# Fitting a minibinder to emfourin, side chain by side chain

The surface that our binder covered lay on emfourin, a protealysin inhibitor from an unclassified Frankia. It combined a glycine-rich loop carrying a phenylalanine with neighboring strands and a scattering of hydrophobic and charged side chains.

Our target was: MRVELERSGGFAGLTLRAVLDTDQLPPDQARKTEAALNTIRWDDQPPSPKGADYYQYQLTVTDPTGRQRSTTLYEPQIPTTLRPLLHQLVARGQLSS

We began with this 68-residue helical minibinder: SIIEEYEREMRELVERARREGRKPSRAEMRRVFRRQLKKAKKQGMDAITVYLKFEAVYDRLMAAAAQQ

Here is the predicted structure of the unmutated complex.
Amino acid sequence: MRVELERSGGFAGLTLRAVLDTDQLPPDQARKTEAALNTIRWDDQPPSPKGADYYQYQLTVTDPTGRQRSTTLYEPQIPTTLRPLLHQLVARGQLSS
Amino acid sequence: SIIEEYEREMRELVERARREGRKPSRAEMRRVFRRQLKKAKKQGMDAITVYLKFEAVYDRLMAAAAQQ
Repeated sequence: MRVELERSGGFAGLTLRAVLDTDQLPPDQARKTEAALNTIRWDDQPPSPKGADYYQYQLTVTDPTGRQRSTTLYEPQIPTTLRPLLHQLVARGQLSS
Repeated sequence: SIIEEYEREMRELVERARREGRKPSRAEMRRVFRRQLKKAKKQGMDAITVYLKFEAVYDRLMAAAAQQ
């Protein structure tokens, strides 16, 4: 599956984009990634937290059949189980203005 | 290093704002960030690595300021 991240907001106001294809991961890492993504409530959008400076994380997952699921998470709302994946994506991201 | 220089400039900016009884302005902080990122890129440093290190410095300084 293909995982796309767009992170915006924060201290510098820059947008970071990253892509991860789980087919390019070792099988154990691919399974852990997919398990973390399955903890997301894709059909449940919590309200935006108050404040203008929170990072916003937009995740889009495309499965092998081409079906896409998207969600937007704000920094205070990120489940602990998802944080390692987001850290990995951010570390391999690219900045845009 | 560029990271140490960024931290020094941010500490000065935060301390000056504290002495003046105000918060550091977003414009001031972004100016420091942009200048130092540009310098790092000219030295051949990886932009995303520098950005993440600057983020870590910023977060630490803001957390320390909030405790005062």

A script chose the replacements, building each candidate on the running best. Every structure and outcome here was computed rather than measured, and could be mistaken.

## 1. F54L and E55H

We first tried F54L and E55H in binder helix 3. Both original residues leaned on target F11, and E55 also formed a salt bridge with target R7 and a hydrogen bond with target Y55.

The result was a predicted loss. No reliable pose emerged, though removing the negative charge opposite R7 may have contributed.

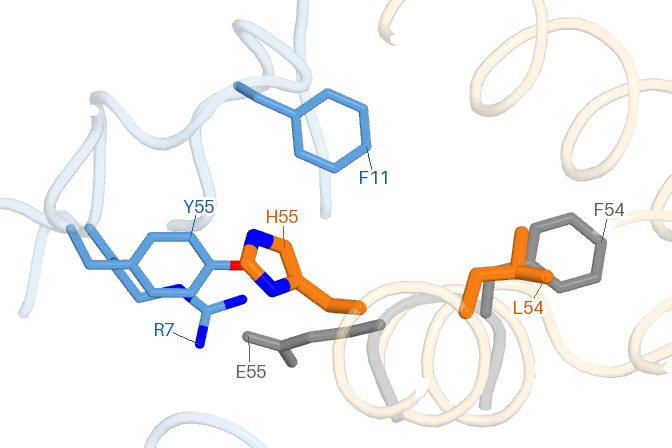
E55H and F54L near target R7, F11 and Y55, with old side chains gray, new ones orange and target residues blue. Each close-up shows one of several predicted models, with close polar atoms joined by dashes; the text follows the consensus of the predictions, so the two can differ.

## 2. R30W, A47L and I48F

Next came R30W, A47L and I48F. Binder R30 had grazed target F11 and A12, A47 had brushed target L95, and I48 had nestled against target L16, G93 and L95.

Together they were predicted to impair binding. The new contacts were uncertain; the bulkier side chains may have crowded the interface.

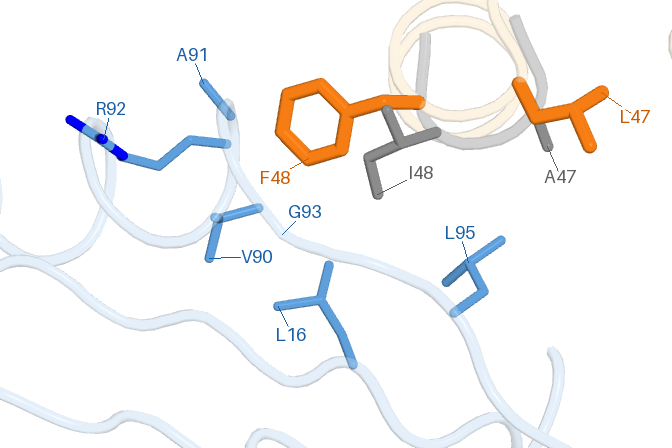
I48F and A47L, overlaid on the earlier pose, near target L16, G93 and L95.

## 3. F33K and Y58L

F33K and Y58L replaced two binder aromatics. F33 had touched target F11, A12 and L14, and Y58 had touched F11.

This pair was computed to be unfavorable, so the starting design remained the running best. With no dependable pose, we could only suspect that lysine's charge suited those nonpolar neighbors poorly.

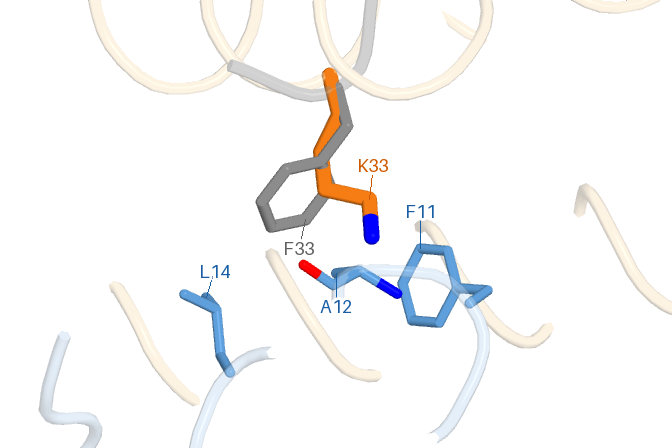
F33K, overlaid on the earlier pose, beside target F11, A12 and L14.

## 4. M29N and L52H

This candidate combined M29N in helix 2 with L52H in helix 3. M29 had lacked any steady contact, while L52 had rested on target V90.

We obtained a predicted gain and carried both forward. H52 stayed against V90, and N29 grazed target F11. Binder R30 gained a hydrogen bond to the backbone of target G10 and packing with target G13, while binder Y51 reached target A12. A closer grip on the loop perhaps outweighed the packing lost at target L16 and Y55, but neither replacement could be credited alone.

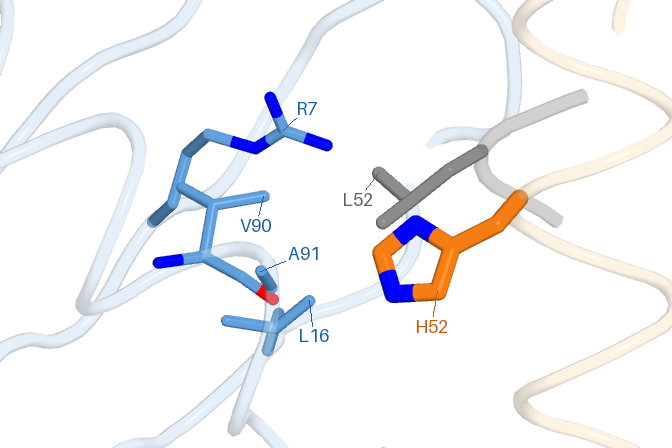
L52H among target R7, L16, V90 and A91.

## 5. R30L and H52N

We then made R30L and H52N. Binder R30 had bonded to the target's G10 backbone, touched its A12 and G13, and formed a salt bridge with its D53. Binder H52 had touched target V90.

A large predicted loss followed, and the binder could not be placed reliably. Leucine's inability to make arginine's polar contacts was one possible contributor.

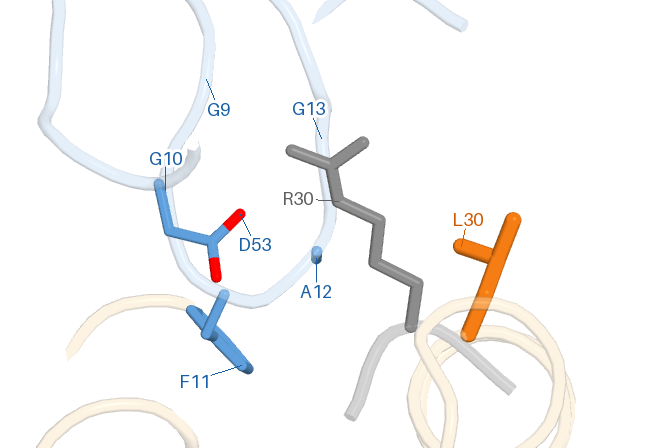
R30L beside target G10, A12, G13 and D53.

## 6. R30L and Y51F

Here R30L, facing the glycine-rich loop, came with Y51F. Binder Y51 had hydrogen-bonded to target R7 and lain against target F11, A12, L14 and L95.

The combination was predicted to impair binding greatly. Its pose was unresolved, but losing both the tyrosine hydroxyl and the arginine plausibly removed polar anchors from two helices.

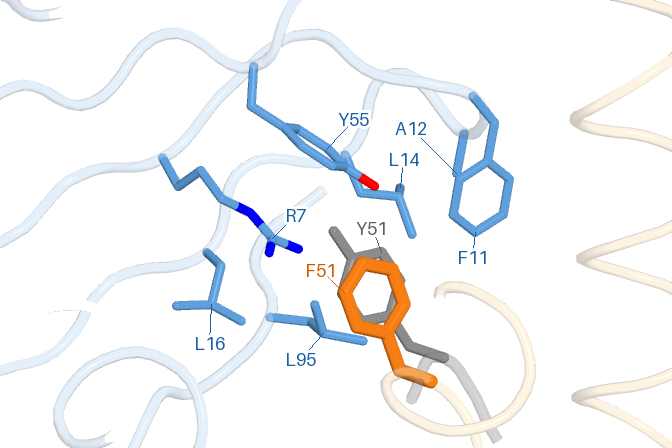
Y51F among target R7, F11, A12, L14 and L95.

## 7. R30K, F54Y and E55Q

R30K, F54Y and E55Q changed, respectively, the binder's contact with target G10 and D53, a ring against target F11, and the charged partner of target R7.

They were computed to be strongly unfavorable, with no trustworthy pose. Conservative replacements may still have mattered: lysine offered fewer hydrogen-bonding options, and glutamine could not form a salt bridge.

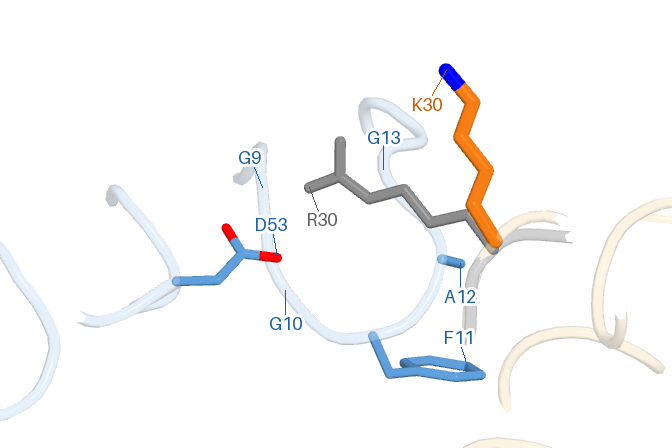
R30K, overlaid on the earlier pose, near target G10, A12, G13 and D53.

## 8. R30L and Y51I

This time R30L accompanied Y51I. The binder's arginine had held the target loop, while its tyrosine had spanned target R7, F11, A12, L14 and L95.

The predicted loss was large, and the contacts could not be assigned. Isoleucine was hydrophobic but presumably lacked the ring's reach, compounding any cost of R30L.

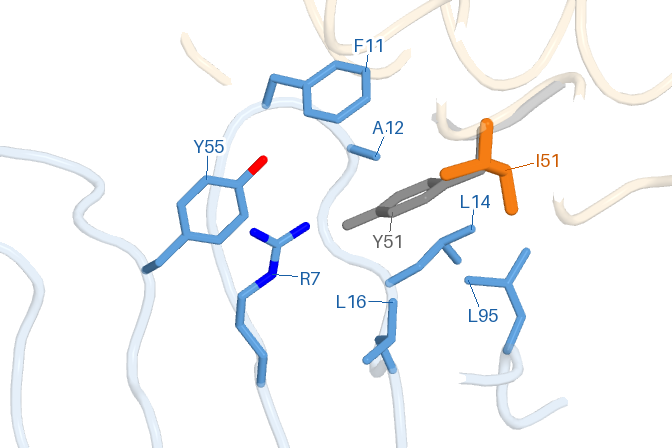
Y51I, overlaid on the earlier pose, among target R7, F11, L14 and L95.

## 9. R30K and Y51Q

R30K and Y51Q revisited the same binder positions, whose original side chains had hydrogen-bonded to target G10 and R7, respectively.

This candidate was predicted to impair binding severely. No convincing arrangement appeared, suggesting that a positive charge and a polar group were insufficient without the original shapes.

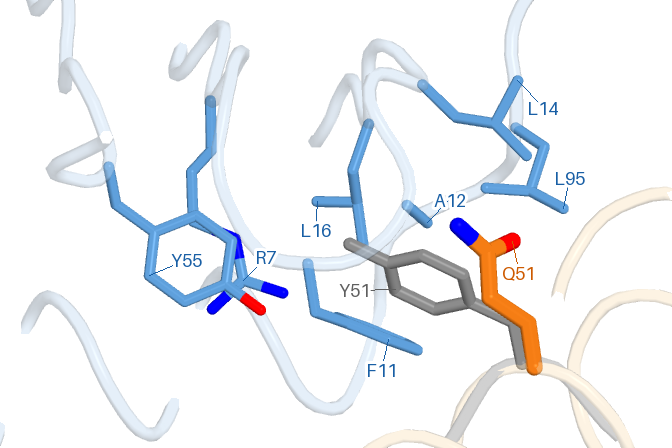
Y51Q, overlaid on the earlier pose, among target R7, F11, L14 and L95.

## 10. F54Y and E55M

With F54Y and E55M, we returned to two binder neighbors of target F11. E55 had also made polar contacts with target R7 and Y55.

The pair was computed to be highly unfavorable and gave no reliable pose. Methionine could not reproduce glutamate's salt bridge, a likely cost, although the added hydroxyl at position 54 might also have interfered.

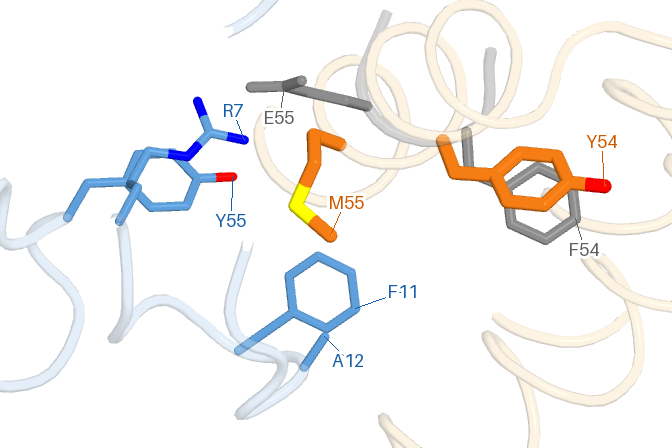
E55M and F54Y near target R7, F11, A12 and Y55.

## 11. F33Y, I48W and F54L

F33Y, I48W and F54L reshaped three hydrophobic contacts. Both binder phenylalanines had touched target F11, with F33 also meeting target A12 and L14; I48 had lain against target Q94 and L95.

We saw a large predicted loss and no clear placement. Tryptophan may have been too bulky at position 48, as we had suspected of phenylalanine, but neither was tested alone.

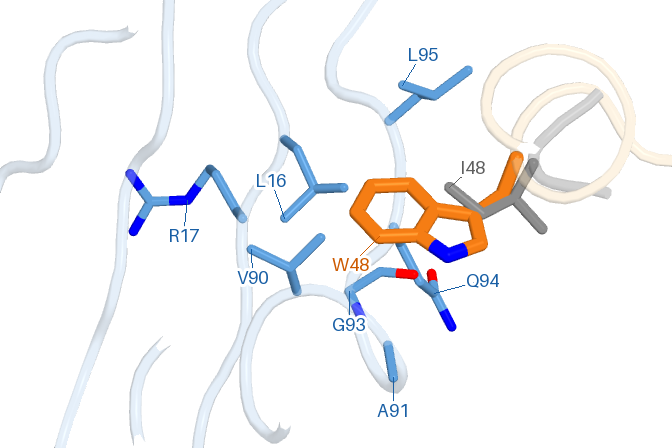
I48W, overlaid on the earlier pose, near target L16, V90, Q94 and L95.

## 12. I2V, E4D and F54M

I2V and E4D fell in binder helix 1, at positions without steady target contacts. Alongside them, F54M replaced a ring touching target F11.

Predicted binding was essentially unchanged, and we kept the running best. V2 and D4 also made no steady contacts, while M54 still met F11, suggesting that this position did not require an aromatic ring.

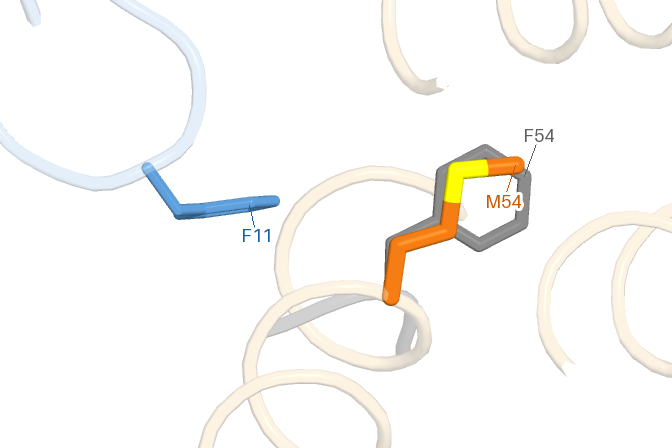
F54M beside target F11.

## 13. R30K, F33I and F54D

R30K, F33I and F54D all faced the target loop. Binder R30 had bonded to target G10, F33 had covered target F11, A12 and L14, and F54 had adjoined F11.

The trio was computed to be strongly unfavorable. Its contacts remained unknown, but placing a charged aspartate beside the target's phenyl ring was a plausible liability.

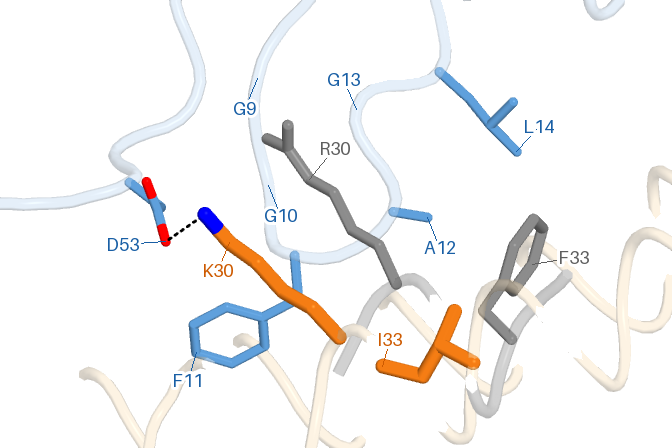
R30K and F33I near target G10, F11, A12, L14 and D53.

## 14. R26A and R30A

R26A and R30A trimmed two arginines in binder helix 2. Both had formed salt bridges with target D53, and R30 had also gripped the loop.

This brought a predicted loss. A26 made no steady contact, and A30 only skimmed target F11 and A12, so the missing polar interactions probably mattered. Yet the setback was smaller than for the other R30 candidates built on this running best, hinting that losing arginine did not wholly explain those.

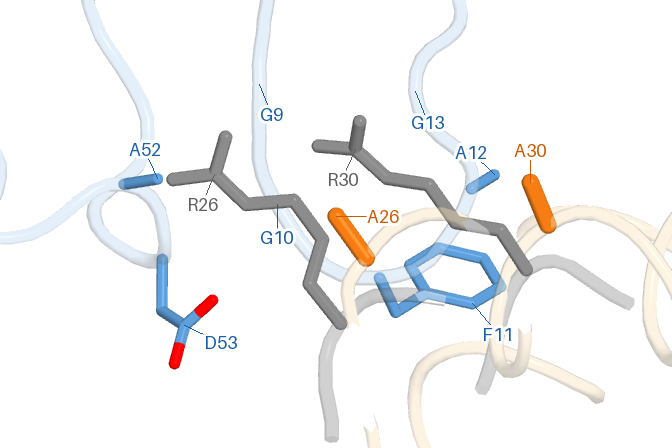
R30A and R26A near target G10, F11, A12 and D53.

## 15. R26K and F54M

We next paired R26K with F54M. Binder R26 had both packed and formed a salt bridge with target D53, while F54 had touched target F11.

The candidate was computed to be roughly neutral and was not retained. K26 touched D53 without the salt bridge, and M54 stayed against F11. That particular bridge therefore seemed dispensable.

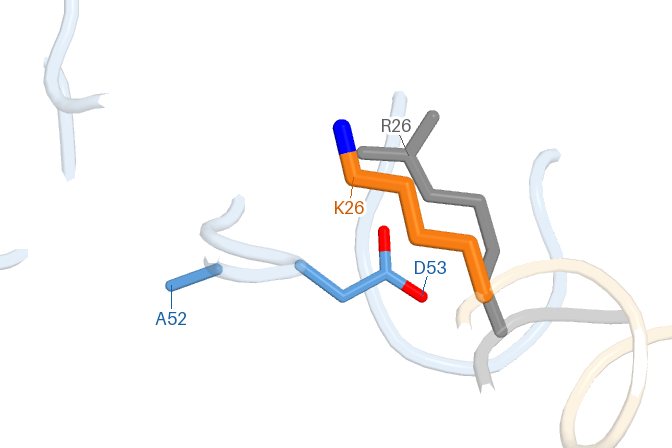
R26K beside target A52 and D53.

## 16. Y6F, H52D and Y58M

Y6F, H52D and Y58M came together. Binder Y6 had lightly touched target F11, Y58 had rested against it, and H52 had met target V90.

They were predicted to improve binding and became the running best. The pose shifted, with binder D52 forming a salt bridge to target R7 and a hydrogen bond to target Y55. M58 kept the F11 contact, while F6 had no steady partner.

Along the loop, binder R30 released target G10, A12 and G13. Binder R26 took over the G10 bond and A12 packing, and binder N29 bonded to the F11 backbone. The new charge pair was an attractive explanation, though no candidate isolated it.

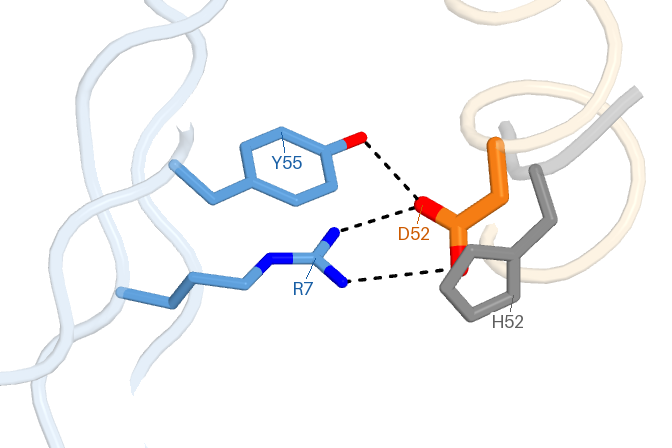
H52D near target R7 and Y55, with the old binder overlaid on the new pose.

## 17. V14I and F33V

V14I changed a binder helix 1 residue without steady target contacts, while F33V replaced a ring that by then rested only on target A12.

Both were carried forward after a predicted gain. Binder I14 still had no steady partner, but V33 met target A12 and L14. Binder N29 and R30 gained packing with A12, and binder I48 reached target V90. The smaller valine may have let the loop settle closer, though I14 could have helped within the binder.

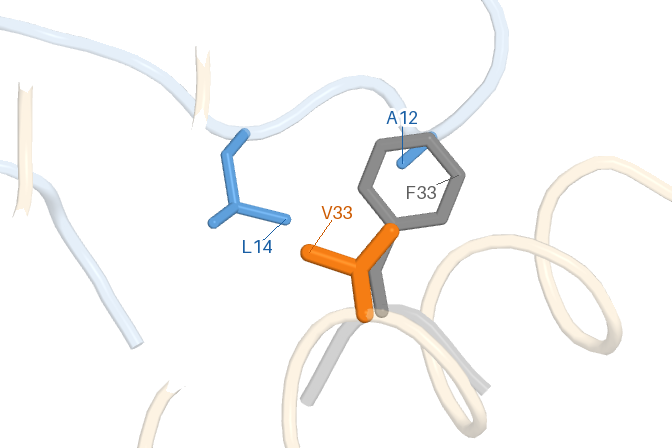
F33V beside target A12 and L14.

## 18. R26K and R34H

R26K and R34H replaced two binder arginines that had hydrogen-bonded to the target backbone. R26 had bonded to target G10 and touched target A12; R34 had held target S97.

The pair was predicted to impair binding and was set aside. K26 kept the G10 bond but lost A12, while H34 touched target L14 and S97 without the hydrogen bond. Binder F6, V33 and Y51 gained packing with target F11, but V33 lost target L14, I48 lost target L16, and Y51 lost its bond to the L14 backbone. The added packing apparently failed to compensate.

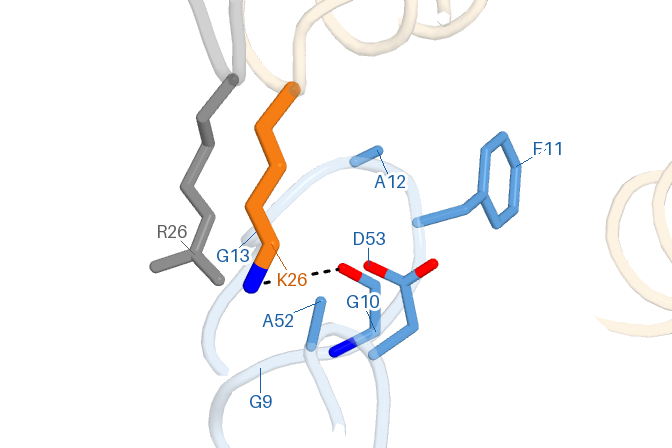
R26K near target G10, A12 and D53.

## What this target wanted from a binder

The overall best was candidate 17, a large predicted gain over the start, with a confidently modelled interface. It carried Y6F, V14I, M29N, F33V, L52D and Y58M.

Its sequence was: SIIEEFEREMRELIERARREGRKPSRAENRRVVRRQLKKAKKQGMDAITVYDKFEAVMDRLMAAAAQQ

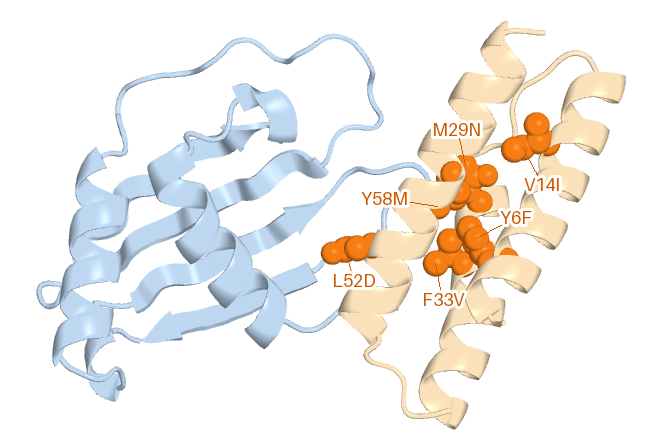
The whole final complex, with the target pale blue, the binder pale orange and side chains differing from the start as orange spheres.

The predictions favored polar side chains on binder helix 2 that could reach the target's backbone. R26, N29 and R30 hydrogen-bonded to target G10, F11 and A12, respectively, and R34 to target S97. Among them, the small hydrophobic V33 fitted against target A12 and L14.

On helix 3, they favored aliphatic I48 against target L16, V90, G93 and L95, and Y51 for both ring packing and a hydrogen bond to the backbone of target L14. Acidic D52 paired with target R7, while E55 bonded to the backbone of target F11 and A12. Binder M58, D59 and M62 also packed around F11.

Methionine appeared tolerable at binder position 54. The predictions disfavored candidates that replaced R30, Y51 or E55, put large aromatics at 48, or introduced charge at 33 or 54. Because every candidate combined replacements, these position-by-position preferences remained inferences.